The starting design is a nanobody that sits against an exposed strand and the neighbouring helices of its target, a RelE/ParE family toxin of a type II toxin-antitoxin system from Lactobacillaceae. All structures and changes in binding described here are computed, with nothing measured at the bench.

Target sequence: MHKYKIIMTRDAIDDLNDIRDYYLLHSTAESAQKVLGAIQHRIAQLADFPNSGSTPPSEWLAEHGYKMVISGNYATIYHLYGTEVYIFAVINIQQDYQKLFERRVQQ

Starting nanobody: QLQLVESGGGLVQAGGSLRLSCTASGSAYDMGWFRQGPGKEREFVASISVIGGIYYYVDSVKGRFTISRDNAKNTLYLQMNSLKSEDTAVYYCAANESFGFYYFDHWGKGTRVTVSS

Predicted complex (target, then binder):
Amino acid sequence: MHKYKIIMTRDAIDDLNDIRDYYLLHSTAESAQKVLGAIQHRIAQLADFPNSGSTPPSEWLAEHGYKMVISGNYATIYHLYGTEVYIFAVINIQQDYQKLFERRVQQ
Amino acid sequence: QLQLVESGGGLVQAGGSLRLSCTASGSAYDMGWFRQGPGKEREFVASISVIGGIYYYVDSVKGRFTISRDNAKNTLYLQMNSLKSEDTAVYYCAANESFGFYYFDHWGKGTRVTVSS
């Protein structure tokens, strides 16, 4: 069964680079590769399984069709548009990631 | 050190097409294309993940340009359709030896694309 295209938004790119920079500063390049690799691998699975994510607890996000997947300590927030998966955010699950993302999209 | 060699640039009429290639000397993680027009700063064009199928495009090329890669050949491609005069630039291949979609640490020497009206 193929394959949705997965499109990164600018904000999602910035989130991934911030995660990379965090691990390069506070850990090792190996740790950064492992964390980002796991996040990218989970995102890549959405090409085959675009509906495999959870409905967010935020009523506003759910009502507007956002879904999420978790990889380690990070939640990826995405939305389907036709046959494409748009990745909007990758946020640490220890933060209030749903409210942080809500503010991004409502502003 | 990872080396990147672009090819496929040239002169083309507006509305035409070109396909750029970039061969890497070894395995790379994320790869992308940047461009620099006359008198302008280098700007991002498109990028693709090491695990193919994750894409990012600047708005001005979305729908007209398609990035792809062949990891077995260590080769990155940019299919450029519906070319406009504002696409005239030197196009640079970029890559990381670790993950990063927008900020790259290895660069090719570039290939020139000229779009005539």

Numbering runs sequentially along each chain, without an antibody scheme. The binder's Gly53 and Tyr55 pair backbone to backbone with the target strand carrying Ile6 and Met8. Binder residues Ile54, Tyr56, Phe101 and Tyr102 cover a hydrophobic patch around the target's Met8 and Ile13. The binder's Phe99 lies along a target helix, and its Asp30 hydrogen-bonds to that helix at Gln40.

The first candidate is p.Ser98Phe + p.Tyr102Gly, and its predicted binding is weaker than that of the starting design. Binder Ser98 only grazes target Gln33, whereas Tyr102 rests on target Ile13. Glycine has no side chain to cover that isoleucine, and phenylalanine adds bulk at 98. Either could be responsible, since the variant has no reliable placement on the target.

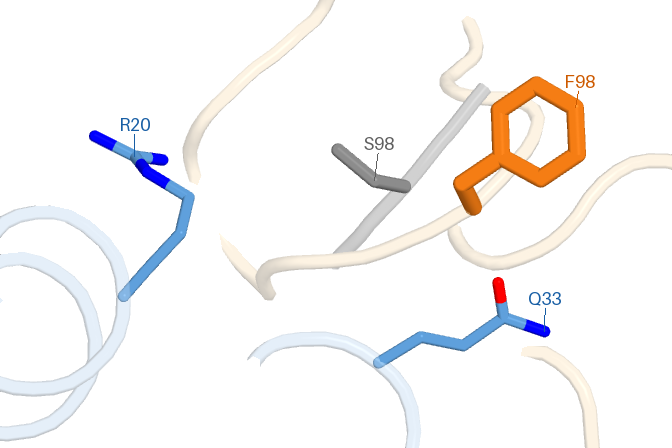
Close-up of p.Ser98Phe with target Arg20 and Gln33, showing the old side chain in gray, the new one in orange and target residues in blue. In every panel, a dashed line is a polar contact in that particular model; the description keeps to bonds found in a majority of the models.

The pair p.Val50Ser + p.Tyr103Arg makes the nanobody a stronger predicted binder. Position 50 stays at the fringe of target Gln40. Tyr103 hardly reaches target Asn17, but arginine lies against it and forms a salt bridge with target Asp21. That attraction may outweigh the like charge of target Arg20 nearby, although Ser50 could also contribute. Both substitutions are carried forward.

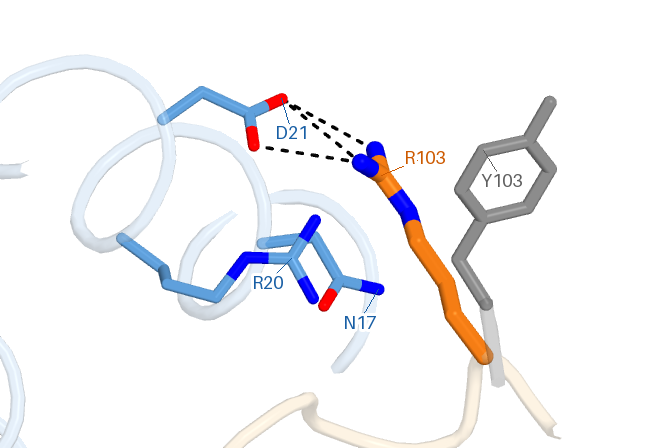
The p.Tyr103Arg substitution with target Asn17, Arg20 and Asp21.

In the p.Ile54Tyr + p.Arg103Gln candidate, modelled recognition of the target is far poorer than in the best design so far. Binder Ile54 nestles among target Ile6, Met8, Gln40, Ile43 and Ala44, where a long aromatic side chain may not fit. Neutral glutamine also gives up the salt bridge at 103. No dependable pose emerges, and the two effects cannot be separated.

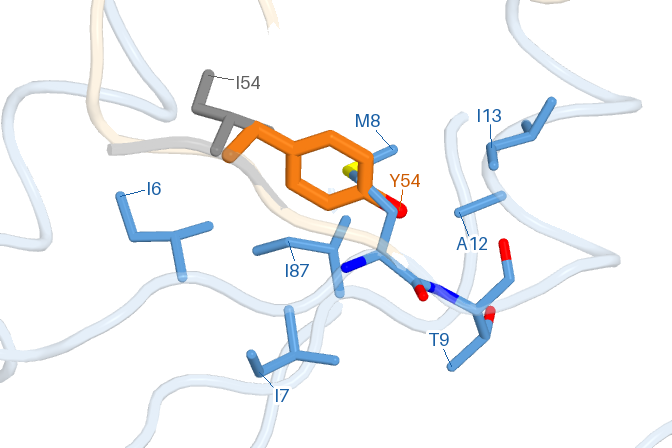
The p.Ile54Tyr substitution, laid onto the earlier design's pose, with target residues including Ile6, Met8 and Ile13.

Next comes p.Tyr56Gly + p.Phe99Asp, whose computed binding is far weaker than that of the best design so far. Binder Tyr56 spreads over target Met8, Thr9, Arg10 and Ile13, while Phe99 meets target Ala32, Gln33 and Leu36. The variant cannot be placed confidently, plausibly because it loses the Tyr56 ring, puts a charge beside largely nonpolar surface, or both.

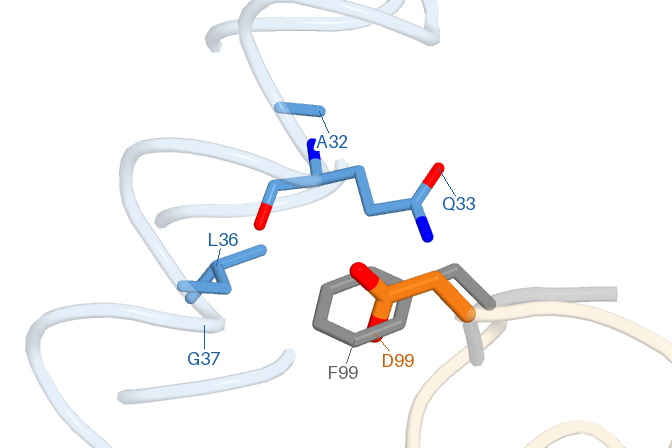
The p.Phe99Asp substitution on the earlier design's pose, with target Ala32, Gln33, Leu36 and Gly37.

On its own, p.Tyr102Phe yields a stronger predicted binder. Both rings lean on target Ile13, and the only chemical difference is the hydroxyl, so a wholly nonpolar ring probably suits this hydrophobic neighbour better. Elsewhere, binder Ile54 loses its contact with target Gln40. Phe102 joins the best design so far.

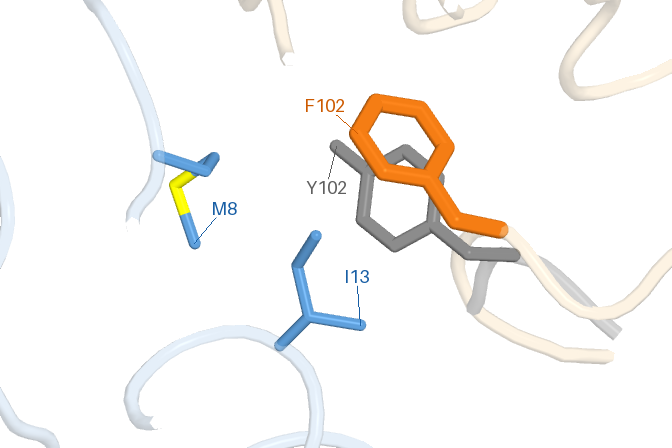
The p.Tyr102Phe substitution with target Met8 and Ile13.

With p.Phe101Glu, recognition of the target is predicted to be far poorer, and no convincing pose remains. Binder Phe101 sits against target Met8, Ile13, Leu16 and Gln40, while its backbone hydrogen-bonds to target Asn17. Glutamate would have to shed its water to enter this mostly hydrophobic site, and it cannot replace the ring's broad surface. As the only substitution, it points directly to the importance of Phe101.

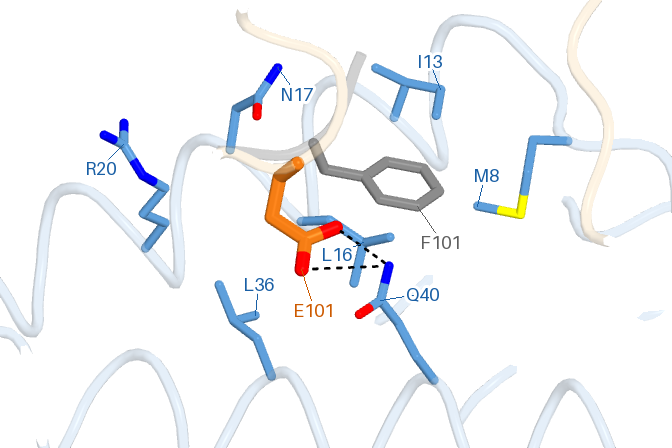
The p.Phe101Glu substitution with target residues including Met8, Ile13, Leu16 and Gln40.

For p.Tyr55Ala + p.Phe99Arg, expected binding is far weaker than that of the best design so far. Binder Tyr55 lays its ring on target Lys5 while its backbone pairs with target Ile6 and Met8, and alanine removes that ring. Phe99 contacts target Arg20, Ala32, Gln33 and Leu36, so arginine here could bring like charges together. The variant's position is too uncertain to confirm either explanation.

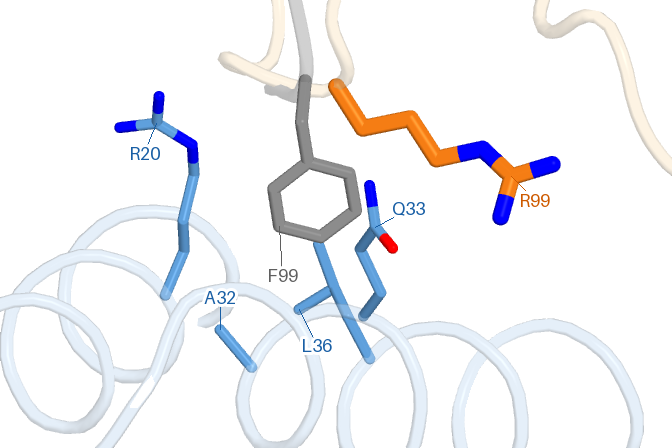
The p.Phe99Arg substitution on the earlier design's pose, with target Arg20, Ala32, Gln33 and Leu36.

Introducing p.Gly53Tyr + p.Tyr56Ser leaves a much weaker predicted binder, with no settled pose. Binder Gly53 lies close to target Ile6, where a large side chain might disturb the adjoining strand pairing. Serine is too short to reproduce the contacts of Tyr56 with target Met8, Arg10 and Ile13. Once again, shrinking position 56 accompanies a loss without being tested alone.

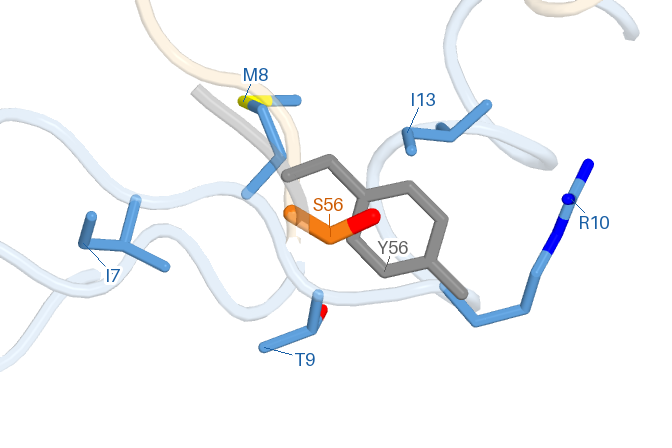
The p.Tyr56Ser substitution on the earlier design's pose, with target residues including Met8, Arg10 and Ile13.

In the p.Phe99Gly + p.Arg103Tyr candidate, modelled recognition is far better. Gly99 only brushes target Gln33, giving up the contacts of Phe99 with target Arg20, Ala32 and Leu36. Position 103 loses its salt bridge, but a ring resting on Arg20 replaces a positive charge beside it.

Elsewhere, binder Asp30 and Gly53 regain hydrogen bonds to target Gln40 and Ile6 respectively, and Tyr55 reaches target Ile7, although Phe101 lets go of target Ile13 and Asn17. A slimmer, more flexible loop may let the whole nanobody seat better. The credit belongs to the pair, and both are kept.

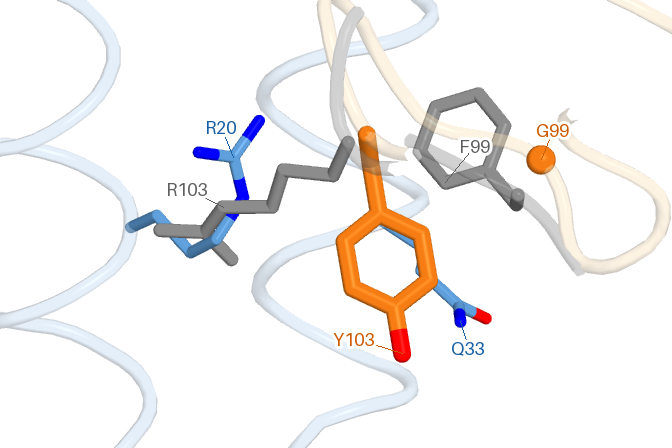
The p.Phe99Gly + p.Arg103Tyr substitutions with target Arg20 and Gln33, the earlier binder laid onto the variant's pose.

The next candidate is p.Tyr55Thr, and its computed binding is weaker than that of the best design so far. Threonine keeps the backbone bond to target Ile6, but loses the bond to Met8 and the ring's contacts with Lys5 and Ile7. The nanobody shifts, and its Ile54 leaves target Ile6 and Met8. Although threonine generally suits strands, the tyrosine side chain appears to help hold this pairing in place.

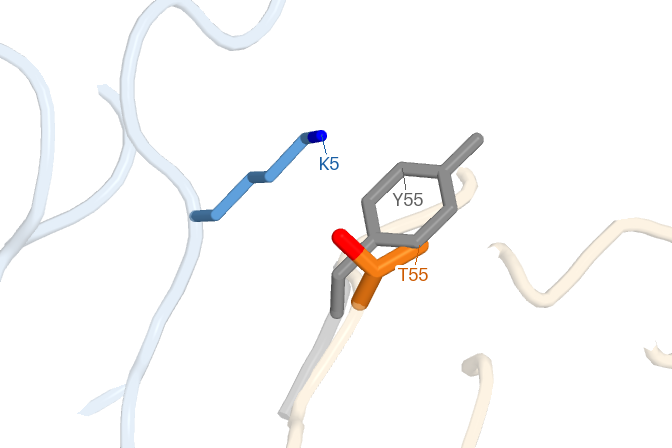
The p.Tyr55Thr substitution with target Lys5, the earlier binder laid onto the variant's pose.

Together, p.Asp30Thr + p.Gly100His make a far weaker predicted binder that finds no clear position on the target. Threonine may fail to reproduce the hydrogen bond from Asp30 to target Gln40. Binder Gly100 skims the target helix at Gln33, Leu36, Gly37 and Gln40. Light contacts at a glycine can mean that the backbone passes too close to admit a side chain such as histidine.

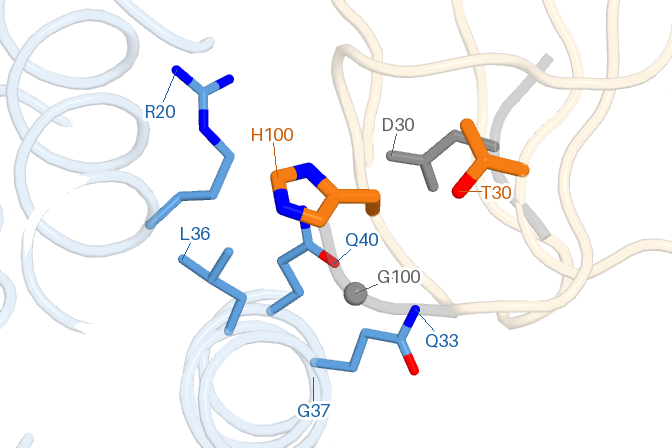
The p.Asp30Thr + p.Gly100His substitutions with target Arg20, Gln33, Leu36, Gly37 and Gln40.

With p.Ile51Leu + p.Gly100Ala, recognition is expected to be far poorer. Leucine merely moves the branch point of a side chain that touches target Ala44, and alanine adds just a methyl group beside the same helix. Even so, no trustworthy pose results. This fits a tight space at binder position 100, though Leu51 may share the blame.

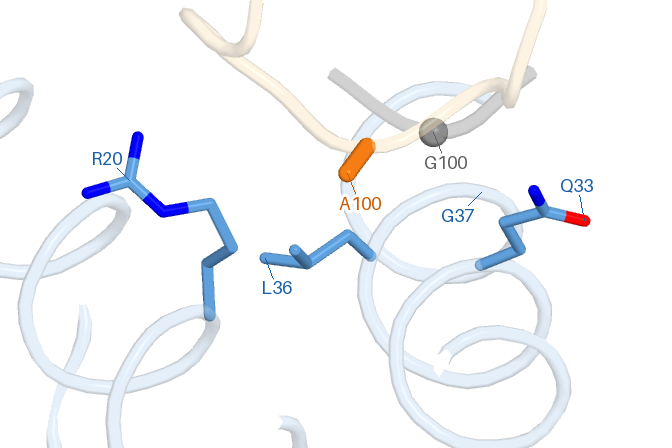
The p.Gly100Ala substitution with target Arg20, Gln33, Leu36 and Gly37.

For p.Tyr55Ala + p.Glu97Ser, predicted binding falls far below that of the best design so far. Neither residue at binder position 97 makes lasting contact with the target. Ala55, like threonine before it, retains only the backbone bond to target Ile6. The nanobody again moves, pulling its Gly53 and Ile54 away from that residue, and a new salt bridge from binder Glu43 to target Arg10 does not compensate. The resemblance implicates the missing ring, without excluding an indirect effect of Ser97.

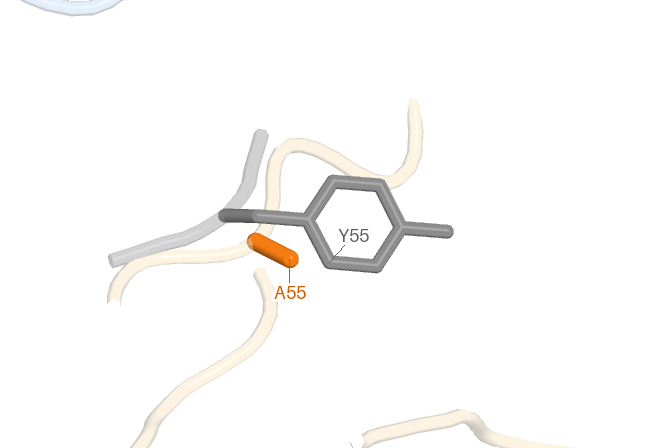
The p.Tyr55Ala substitution, with the earlier binder laid onto the variant's pose.

The combination p.Tyr55Thr + p.Gly99Ile leaves a far weaker modelled binder. Thr55 alone already sacrifices contacts with target Lys5, Ile7 and Met8, but adding Ile99 deepens the loss and leaves the pose unresolved. Where glycine just reaches target Gln33, a branched side chain probably crowds the loop or restricts its shape.

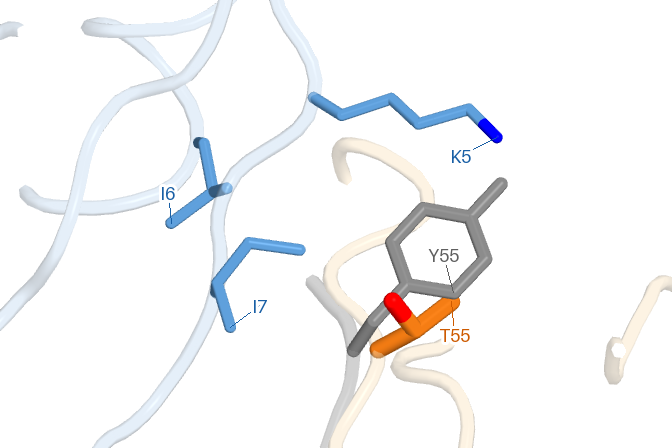
The p.Tyr55Thr substitution on the earlier design's pose, with target Lys5, Ile6 and Ile7.

In the p.Tyr56Trp + p.Ser98Tyr candidate, computed recognition is much poorer, with no well-defined placement. Tryptophan stays aromatic but may be too wide for the site of Tyr56 among target Met8, Arg10 and Ile13. Tyrosine at 98 replaces a small residue at the edge of target Gln33, echoing the earlier phenylalanine there. Either enlargement could account for the result.

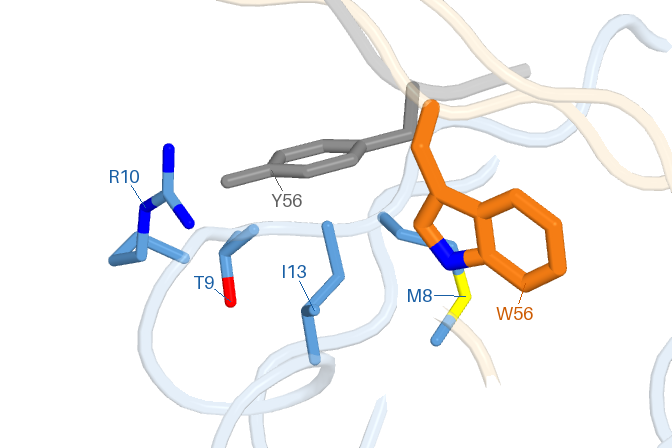
The p.Tyr56Trp substitution with target Met8, Thr9, Arg10 and Ile13.

The p.Gly53Phe + p.Gly100Asn candidate is predicted to bind far more weakly than the best design so far. Binder Gly53 bonds to the backbone of target Ile6, and Gly100 runs close to the helix around target Gly37. Side chains could obstruct either approach or disfavour backbone angles open to glycine, but there is no reliable pose to show which.

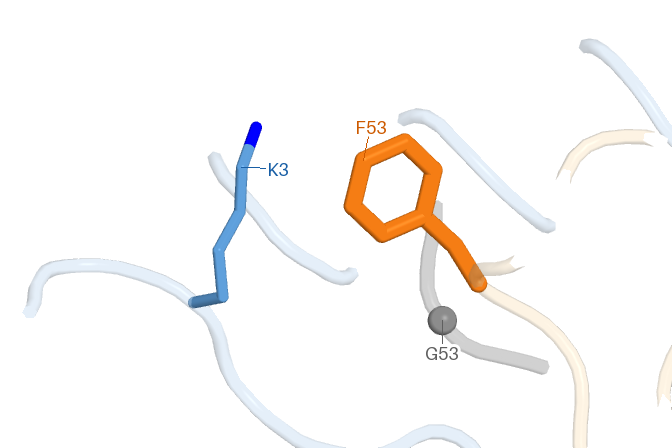
The p.Gly53Phe substitution with target Lys3.

The single substitution p.Tyr103Trp gives a stronger predicted binder. Where tyrosine rests only on target Arg20, tryptophan keeps that contact and extends to target Leu24, Ala29, Ala32 and Gln33. Binder Phe101 also picks up target Ile39, while losing a backbone hydrogen bond to Arg20. The larger ring system likely helps by covering nonpolar surface between the helices, and Trp103 is retained.

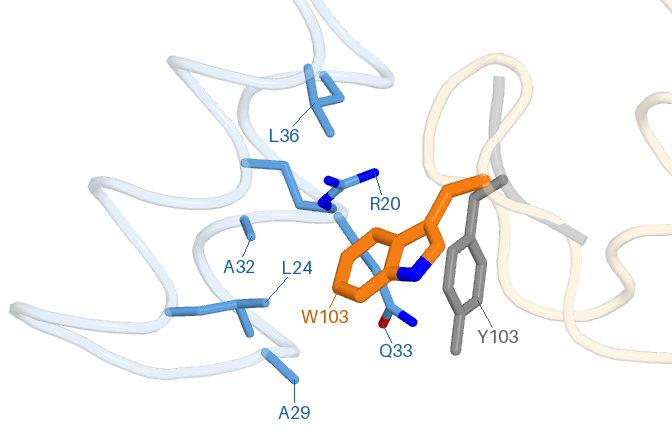
The p.Tyr103Trp substitution with target Arg20, Leu24, Ala29, Ala32, Gln33 and Leu36.

The best design overall carries p.Val50Ser + p.Phe99Gly + p.Tyr102Phe + p.Tyr103Trp. Its interface is modelled with confidence, and its predicted binding is far stronger than that of the start.

Final nanobody: QLQLVESGGGLVQAGGSLRLSCTASGSAYDMGWFRQGPGKEREFVASISSIGGIYYYVDSVKGRFTISRDNAKNTLYLQMNSLKSEDTAVYYCAANESGGFFWFDHWGKGTRVTVSS

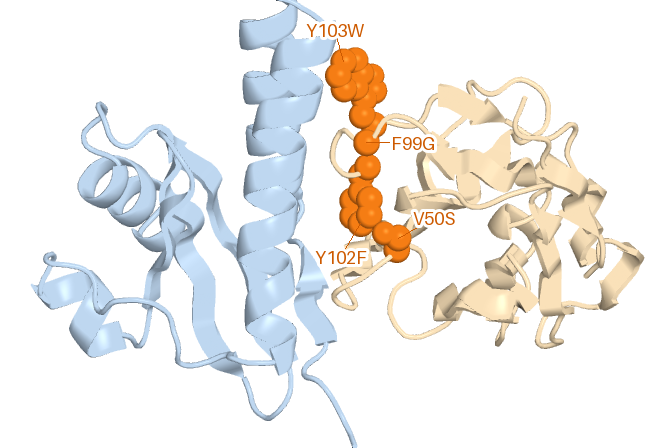
The whole final complex, with the target in pale blue, the binder in pale orange and side chains that differ from the start as orange spheres.

Against this target, the predictions favor a binder that pairs with the exposed strand and covers the adjoining hydrophobic surface. Binder Gly53 and Tyr55 supply the backbone pairing, apparently steadied by the tyrosine ring over target Lys5 and Ile7. Beside them, aliphatic Ile54 and aromatic Tyr56 flank target Met8, while Asp30 offers a hydrogen bond to target Gln40. Positions 30, 53, 54 and 56 are only ever changed alongside others, so their individual preferences are less certain.

On the helices, the predictions favor small residues followed by large rings. Glycines at binder positions 99 and 100 lead into Phe101 in the hydrophobic centre, Phe102 on target Ile13, and Trp103 spanning target Arg20 to Gln33. The changes to avoid are a negative charge at 101, a small residue at 55 and, on the evidence of paired substitutions, resizing Tyr56 or adding bulk at 53, 54 or 98 to 100.